Researcher: The surface this 92-residue minibinder covers is a patch of strands and loops, mixing hydrophobic side chains, charged groups and exposed backbone, on a DUF1203 domain-containing protein from Alphaproteobacteria.

The target sequence is MHYHPYEQSFVDHVRKGGADANGQPAERAISDGQGKPCRSCLNTIPEGAAMLILAARPFPQPQPYAETGPIFLCAEHCAPYAGENVPPVLTSSPDYLMKAYSADNRIVGGTGRITPADEIDAYGTTLFERPEVAYIDVRSARNNCFLTRITRDD

The starting binder is GEREEFIELILRFKRQVGDDYDPITEEDIRRMENSKLRGLAYQLAQDNPNLTEEDLEDFVRYVSRFYDPDDEESRYAYKYQLAFIRDNLENR

Structure prediction before any mutation:
């Protein structure tokens, strides 16, 4: 399975003061190092680092299943996640919400699950056995905010 | 109390979504901290094919009481979650 950094043209755009998914500039803050996952590098934003708080909609168009919600980004450039393993950000909580989507960006019913962090790969593999599953989103268990998207191995 | 009522709402949503949706047990739900109860309630409401206006009113009542004010992500997510569920209910 491949874990993806957030789309880099959007990341670069909002870092330069461009509009987020709600047409607003990102809010700027200083990370306290606790529960501040960057959606680009897929690491926790370290204490004292500048961070952005913004609205994201990780879908091509608005529609009933295209959920908009808050994400965090490192305010400065960070290397987009390019690893083959479970990203470091997915080890900072005991569990996460996993939801599967069809190729037309709709929730595949019956797939949502609060999944222990060490079971993400196993559940993702199970979901990808279903031909109607195009991708899986990993979200925070507490607030259901988007963290990363998973696609099949070729 | 209010926590028990919220747990009963969550268990109702879980039954309406179906038994195979999430392996989490009733005992697990009763042990959850309030912030996870809120997240679970939102996820179940979002995926519930039988959600009614009355269910949305109950959801709004309990979610607003159980958000974590110390969690910065929680403060931003609350508004989006309420709007999203309301719009989905209205478009059914």
């Amino acid at each position: 399975m491949h874990y993806h950094p957030y789309e880099q043209s959007f990341v670069d755009h909002v870092r330069k003061g461009g509009a987020d998914a709600n047409g607003q500039p990102a809010e700027r803050a200083i990370s306290d190092g606790q529960g501040k996952p960057c959606r680009s590098c897929l690491n926790t934003i370290p204490e004292g680092a500048a961070m952005l708080i913004l609205a994201a909609r990780p879908f091509p168009q608005p529609q009933p299943y295209a959920e908009t919600g808050p994400i965090f980004l490192c305010a400065e450039h960070c290397a987009p996640y390019a690893g083959e393993n479970v990203p470091p950000v997915l080890t900072s909580s005991p569990d996460y919400l996993m939801k599967a989507y069809s190729a037309d960006n709709r929730i595949v019913g019956g797939t949502g699950r609060i999944t222990p962090a060490d079971e993400i790969d196993a559940y993702g593999t199970t979901l990808f056995e279903r031909p109607e599953v195009a991708y899986i989103d990993v979200r925070s268990a507490r607030n259901n905010c988007f963290l990363t998207r998973i696609t099949r191995d070729d | 109390g209010e926590r028990e009522e919220f747990i009963e709402l969550i268990l109702r949503f879980k039954r309406q979504v179906g038994d195979d949706y999430d392996p989490i047990t009733e005992e697990d739900i009763r042990r959850m901290e309030n912030s996870k109860l809120r997240g679970l309630a939102y996820q179940l409401a979002q995926d519930n094919p039988n959600l009614t206006e009355e269910d949305l009113e109950d959801f709004v009542r309990y979610v607003s009481r159980f958000y974590d004010p110390d969690d910065e992500e929680s403060r931003y997510a609350y508004k989006y979650q309420l709007a999203f569920i309301r719009d989905n209910l209205e478009n059914r």

How do they meet?

Modeller: Mostly through the binder's third and fifth helices, with help from an earlier loop. The structures and binding effects I describe may be plausible, but all are computed, not measured. Each mutant is compared with the parent sequence, meaning the best design so far.

Researcher: Take Y21F+Y76E. In the binder's loop, Tyr21 rests on target Gly110. On helix 5, Tyr76 hydrogen-bonds to target Glu27 and lies against Ile53 and Pro70.

Modeller: This pair is expected to reduce affinity, and it yields no reliable binding pose. Glutamate might be repelled by target Glu27, but either edit could be responsible.

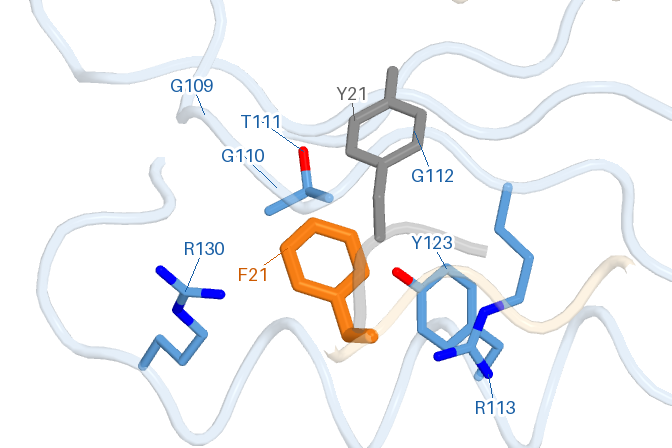
Y21F is overlaid on the parent's pose near target Gly110 and Arg113, with the old side chain gray, the new one orange and target residues blue. Only one of the repeated predictions is pictured each time, with dashes for its possible hydrogen bonds; the text follows the consensus of the predictions, so the two can differ.

Researcher: What about L40Y+S74T? Binder Leu40, on helix 3, contacts target Ile114, while Ser74, on helix 5, grazes target Asn143.

Modeller: Reduced affinity is expected. The binder cannot be placed with confidence, so there are no new contacts to explain why.

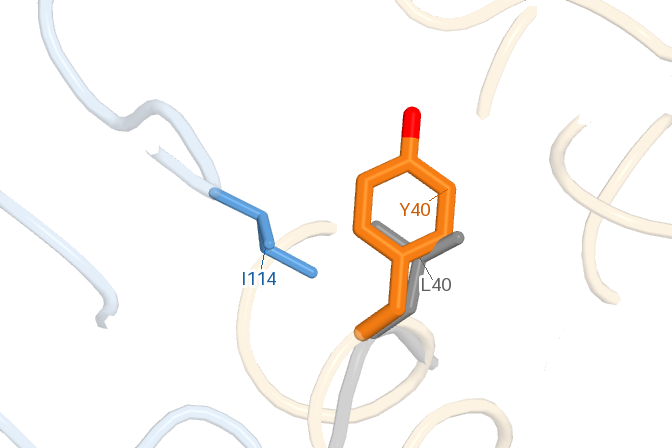
L40Y is overlaid on the parent's pose beside target Ile114.

Researcher: A77Y replaces a helix 5 alanine that sits against target Pro70 and Asn143.

Modeller: That edit is expected to reduce affinity. The pose is uncertain, but a tyrosine ring probably needs more room than this spot offers.

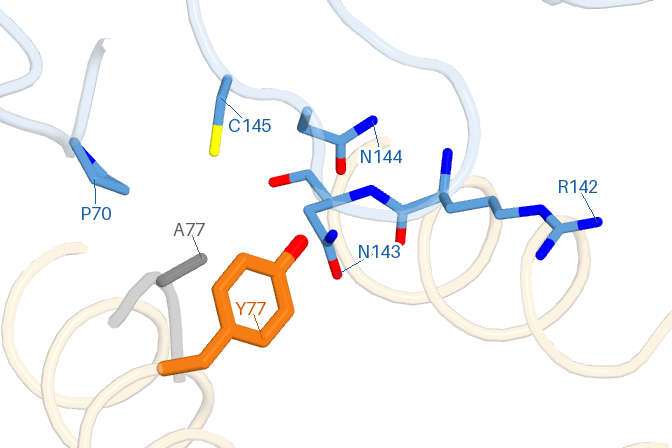
A77Y is overlaid on the parent's pose near target Pro70 and Asn143.

Researcher: And E73N? Glu73, on helix 5, forms a salt bridge with target Arg39, hydrogen-bonds to Asn143 and touches Phe72 and Cys145.

Modeller: It too is expected to reduce affinity, leaving the starting binder as the parent sequence. No dependable pose emerges. Asparagine is shorter and neutral, so it may lack the reach or charge this site favors.

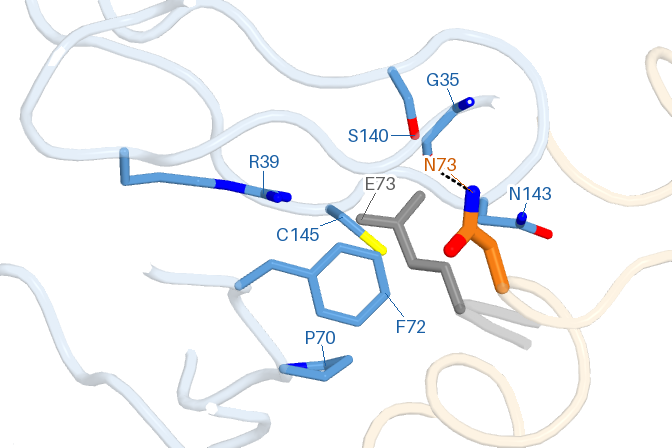
E73N is shown with target Arg39, Phe72, Asn143 and Cys145.

Researcher: In S35Q+E72I, the old Ser35 on helix 3 contacts target Arg142, and Glu72 on helix 5 only brushes target Lys36 and Ile53.

Modeller: Together they are expected to enhance affinity greatly, and this mutant becomes the parent sequence. Binder Gln35 hydrogen-bonds to target Asn143 and the backbone of Arg142, while Ile72 nestles against target Lys36, Ile53 and Phe72. Longer polar reach and better hydrophobic packing could both help, apparently outweighing the loss of binder Arg38's hydrogen bond to target Asn143 and Tyr21's contact with target Gly110.

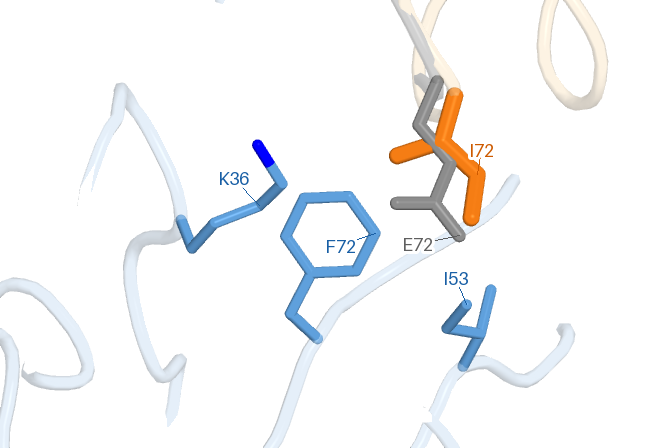
E72I is shown with target Lys36, Ile53 and Phe72.

Researcher: Q43S shortens a helix 3 glutamine that lies against target Leu97 and Gly112.

Modeller: Greatly enhanced affinity is expected, so the edit is carried forward. Ser43 hydrogen-bonds to target Lys99. In the binder's loop, Asp19 gains a backbone hydrogen bond with target Gly110, and Asp20 meets target Ile107, although some helix 3 contacts go, including Leu40's with target Ile114. The smaller side chain may let the binder settle with its loop closer to the target.

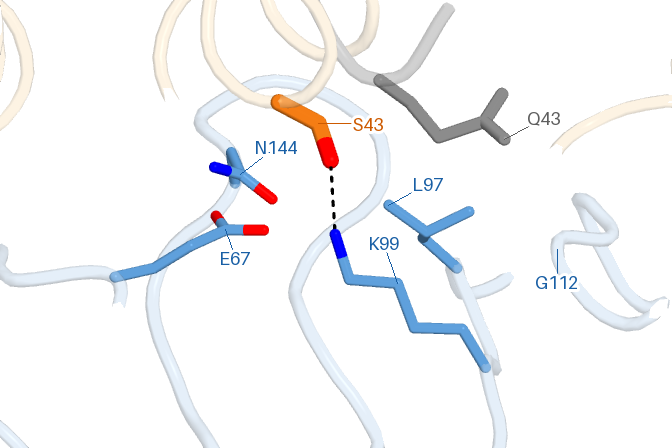
Q43S is shown with target Leu97, Lys99 and Gly112.

Researcher: How does Q46K+Y80A fare? Gln46, on helix 3, touches target Glu67 and hydrogen-bonds to the Thr68 backbone. Tyr80, on helix 5, covers target Leu54, Ala55, Gly69 and Pro70.

Modeller: It is expected to reduce affinity sharply. Lys46 makes a salt bridge with target Glu67 but sits near the positive Lys99, and Ala80 hardly reaches the target. Losing the ring's broad contact is a likely cost, though repulsion may contribute.

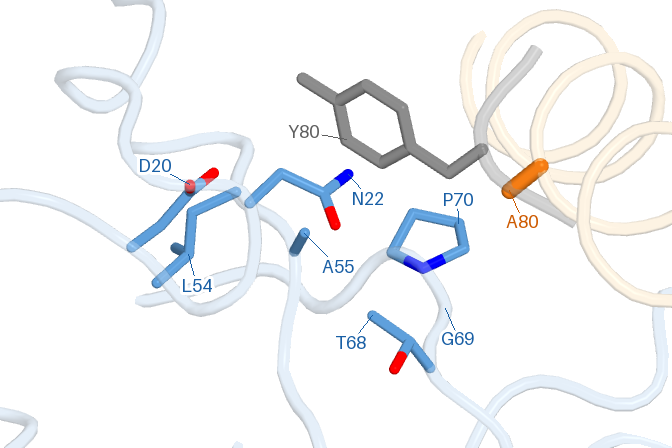
Y80A is shown with target Leu54, Ala55, Gly69 and Pro70.

Researcher: S74N+F84S falls within helix 5. Ser74 skims target Asn143, and Phe84 lies across target Ala66, Glu67 and Thr68.

Modeller: This mutant is expected to enhance affinity, and both edits join the parent sequence. Asn74 hydrogen-bonds to target Asn143, Ser84 keeps the contact with target Thr68, and binder Ser43 gains a hydrogen bond to target Asn144. The added polar bonds may explain the gain, but neither edit is seen alone.

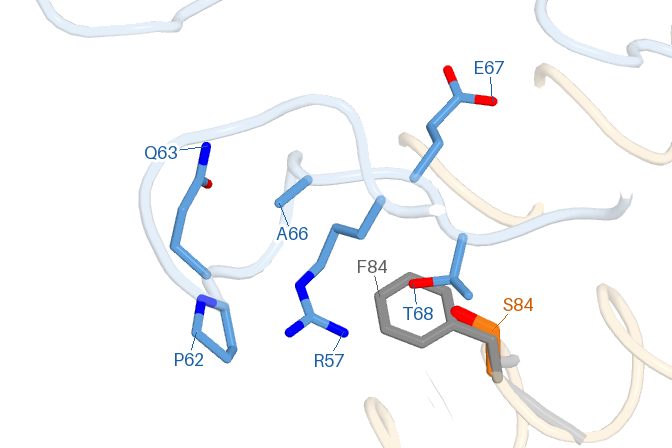
F84S is shown with target Ala66, Glu67 and Thr68.

Researcher: What happens with S84Y, which replaces that serine beside target Thr68?

Modeller: Affinity is expected to stay about the same, so Ser84 remains. Tyrosine contacts target Arg57, Glu67 and Thr68 and hydrogen-bonds to the Ala66 backbone, but binder Ser43 loses its bond to target Asn144. Gains and losses may cancel.

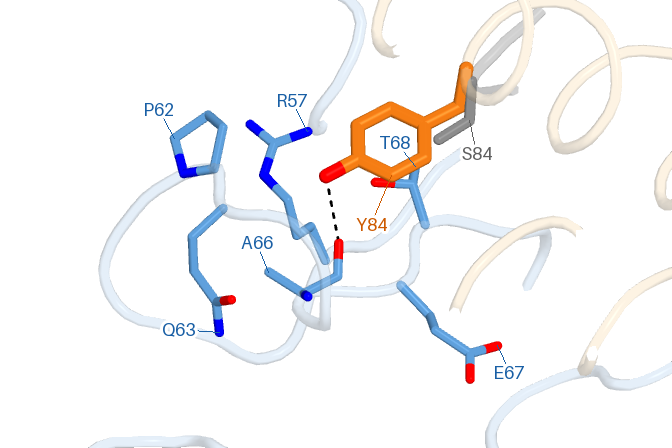
S84Y is shown with target Arg57, Ala66, Glu67 and Thr68.

Researcher: E33K reverses the charge of a binder loop residue that forms a salt bridge with target Arg142.

Modeller: Little change in affinity is expected, and the edit is not kept. Lys33 has no lasting target contact, which suggests the bridge adds little, as is common for ion pairs exposed to water.

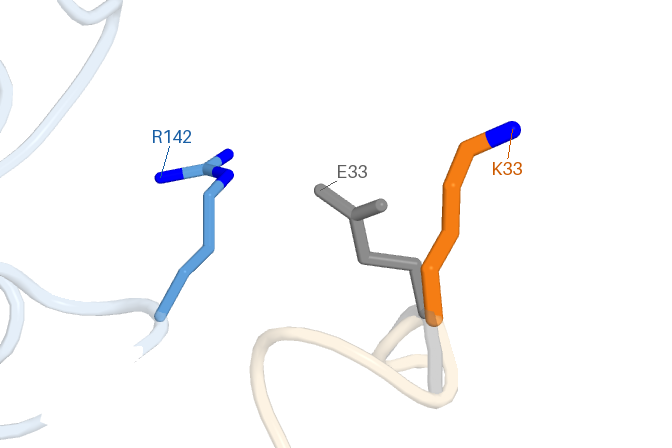
E33K is shown with target Arg142.

Researcher: Consider K36F+D47W, both on helix 3. Binder Lys36 pairs with target Asp95 and touches Ala141 and the positive Arg142. Binder Asp47 pairs with target Lys99 and touches Ile107 and the negative Glu67.

Modeller: These edits are expected to reduce affinity substantially. Phe36 rests on target Ala141 and Arg142, and Trp47 on target Tyr65 and Ile107. Both salt bridges vanish, and binder Asp19 and Asp20 lose contacts with target Ile107, Gly109 and Gly110. Lost charge pairing or added bulk could be the cause.

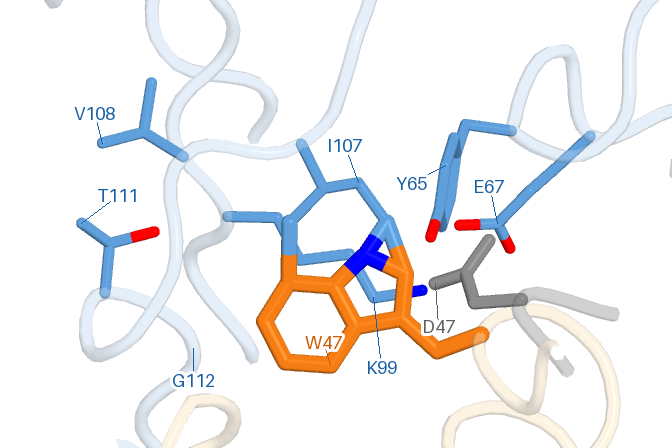
D47W is shown with target Tyr65, Glu67, Lys99 and Ile107.

Researcher: D71Q changes a binder loop aspartate just before helix 5, in only glancing contact with target Asn143.

Modeller: Strongly reduced affinity is expected. Gln71 merely grazes target Lys36, and the same contacts of binder Asp19 and Asp20 disappear. The local contacts do not explain so large an effect. Aspartate often stabilizes the start of a helix, so its role here might be structural.

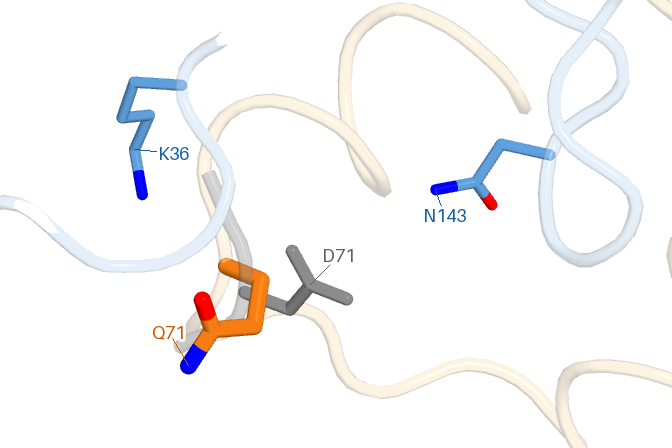
D71Q is shown with target Lys36 and Asn143.

Researcher: And K36Q by itself, replacing the binder lysine that pairs with target Asp95 beside Arg142?

Modeller: It is expected to leave affinity roughly unchanged, and the parent sequence stands. Gln36 hydrogen-bonds to target Asp95 and still touches Arg142. A neutral polar group seems sufficient, perhaps because it gives up a repulsion along with the salt bridge.

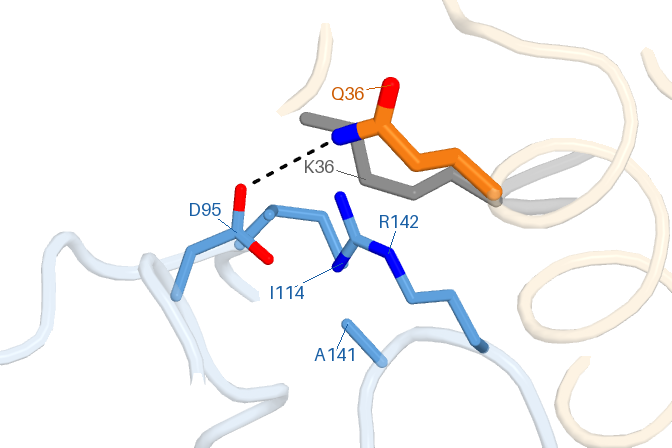
K36Q is shown with target Asp95, Ala141 and Arg142.

Researcher: I72M swaps the helix 5 isoleucine now lying against target Lys36 and Ile53.

Modeller: Expected affinity is much the same, so Ile72 stays. Methionine keeps those contacts and adds target Met51 and Phe72. This patch appears to accept either hydrophobic side chain, without rewarding the extra reach.

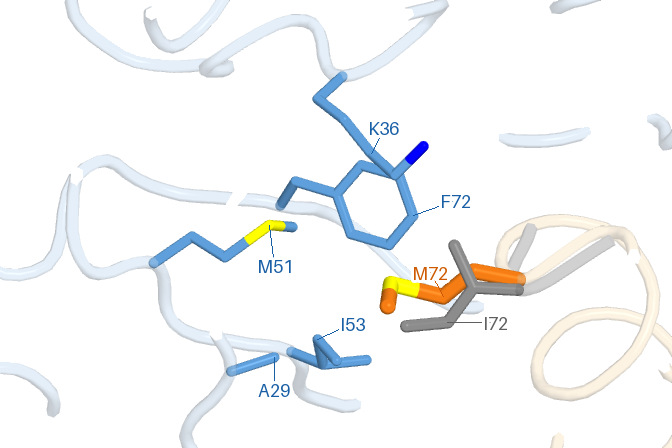
I72M is shown with target Lys36, Met51, Ile53 and Phe72.

Researcher: What of Q81S? Gln81, on helix 5, hydrogen-bonds to target Asn144 and the Asn143 backbone.

Modeller: Affinity is expected to hold about steady, and the parent sequence keeps Gln81. Serine scarcely reaches the target, but binder Asp71 gains a hydrogen bond to target Asn143 and Ile72 meets target Phe72, which may compensate.

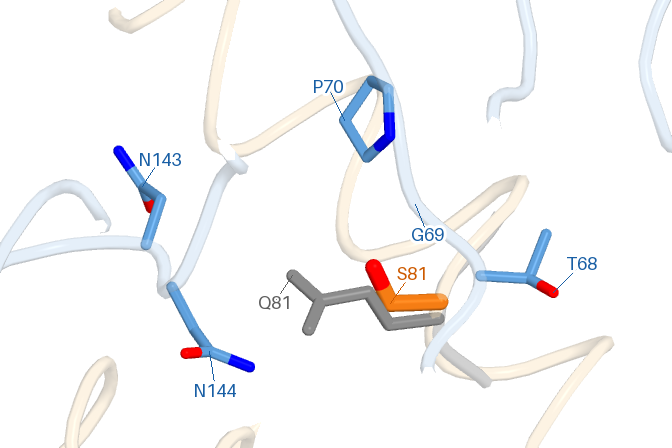
Q81S is shown with target Thr68, Pro70, Asn143 and Asn144.

Researcher: In L40P+Y76L, binder Leu40 starts out just brushing target Ala141, while Tyr76 hydrogen-bonds to target Glu27 and rests on Ile53 and Pro70.

Modeller: The combination is expected to reduce affinity greatly. Pro40 makes little contact. Leu76 touches target Ile53, Pro70 and Phe72 but cannot hydrogen-bond to Glu27, and binder Asp19 and Asp20 again lose contacts. Proline may distort helix 3, the lost tyrosine may matter, or both.

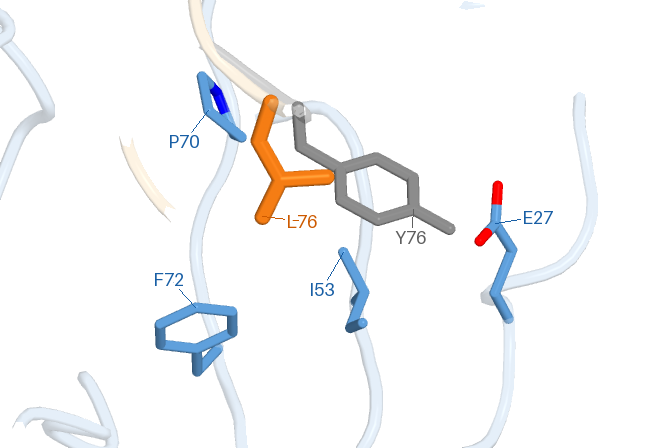
Y76L is shown with target Glu27, Ile53, Pro70 and Phe72.

Researcher: Which design ranks highest overall?

Modeller: The one carrying S35Q+Q43S+E72I+S74N+F84S. These edits are expected to enhance affinity greatly over the start, and the interface is predicted with confidence.

Its sequence is GEREEFIELILRFKRQVGDDYDPITEEDIRRMENQKLRGLAYSLAQDNPNLTEEDLEDFVRYVSRFYDPDDIENRYAYKYQLASIRDNLENR

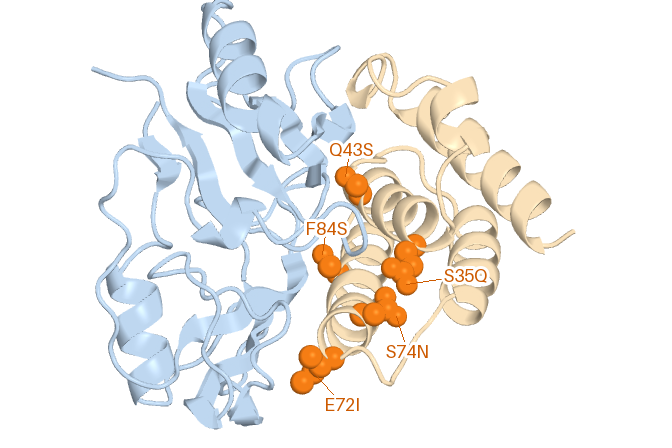
The whole final complex is shown with the target pale blue, the binder pale orange and side chains that differ from the start as orange spheres.

Researcher: So what does this target want from a binder?

Modeller: On helix 5, the predictions favor a hydrophobic residue at position 72 against target Ile53, Glu73 and Asn74 beside target Asn143, and a small residue at 77. They also favor keeping binder Tyr76 and Tyr80 around target Pro70. On helix 3, they favor Gln35 by target Arg142 and a small polar residue at 43, bonding to target Lys99 and Asn144. The preferences at binder positions 35, 72, 74, 76 and 80 rest on paired edits, so their individual weight is uncertain.

Binder positions 33, 36, 81 and 84 each tolerate a single substitution with little predicted effect, so a visible contact need not be an important one. The predictions argue against bulk at 77, asparagine at 73 and glutamine in place of Asp71, and less directly against tyrosine or proline at 40, lysine at 46, and aromatics at 36 and 47 together. They also favor keeping the binder's loop at Asp19 and Asp20 against target Ile107, Gly109 and Gly110, since several of the largest expected losses in affinity coincide with losing those contacts.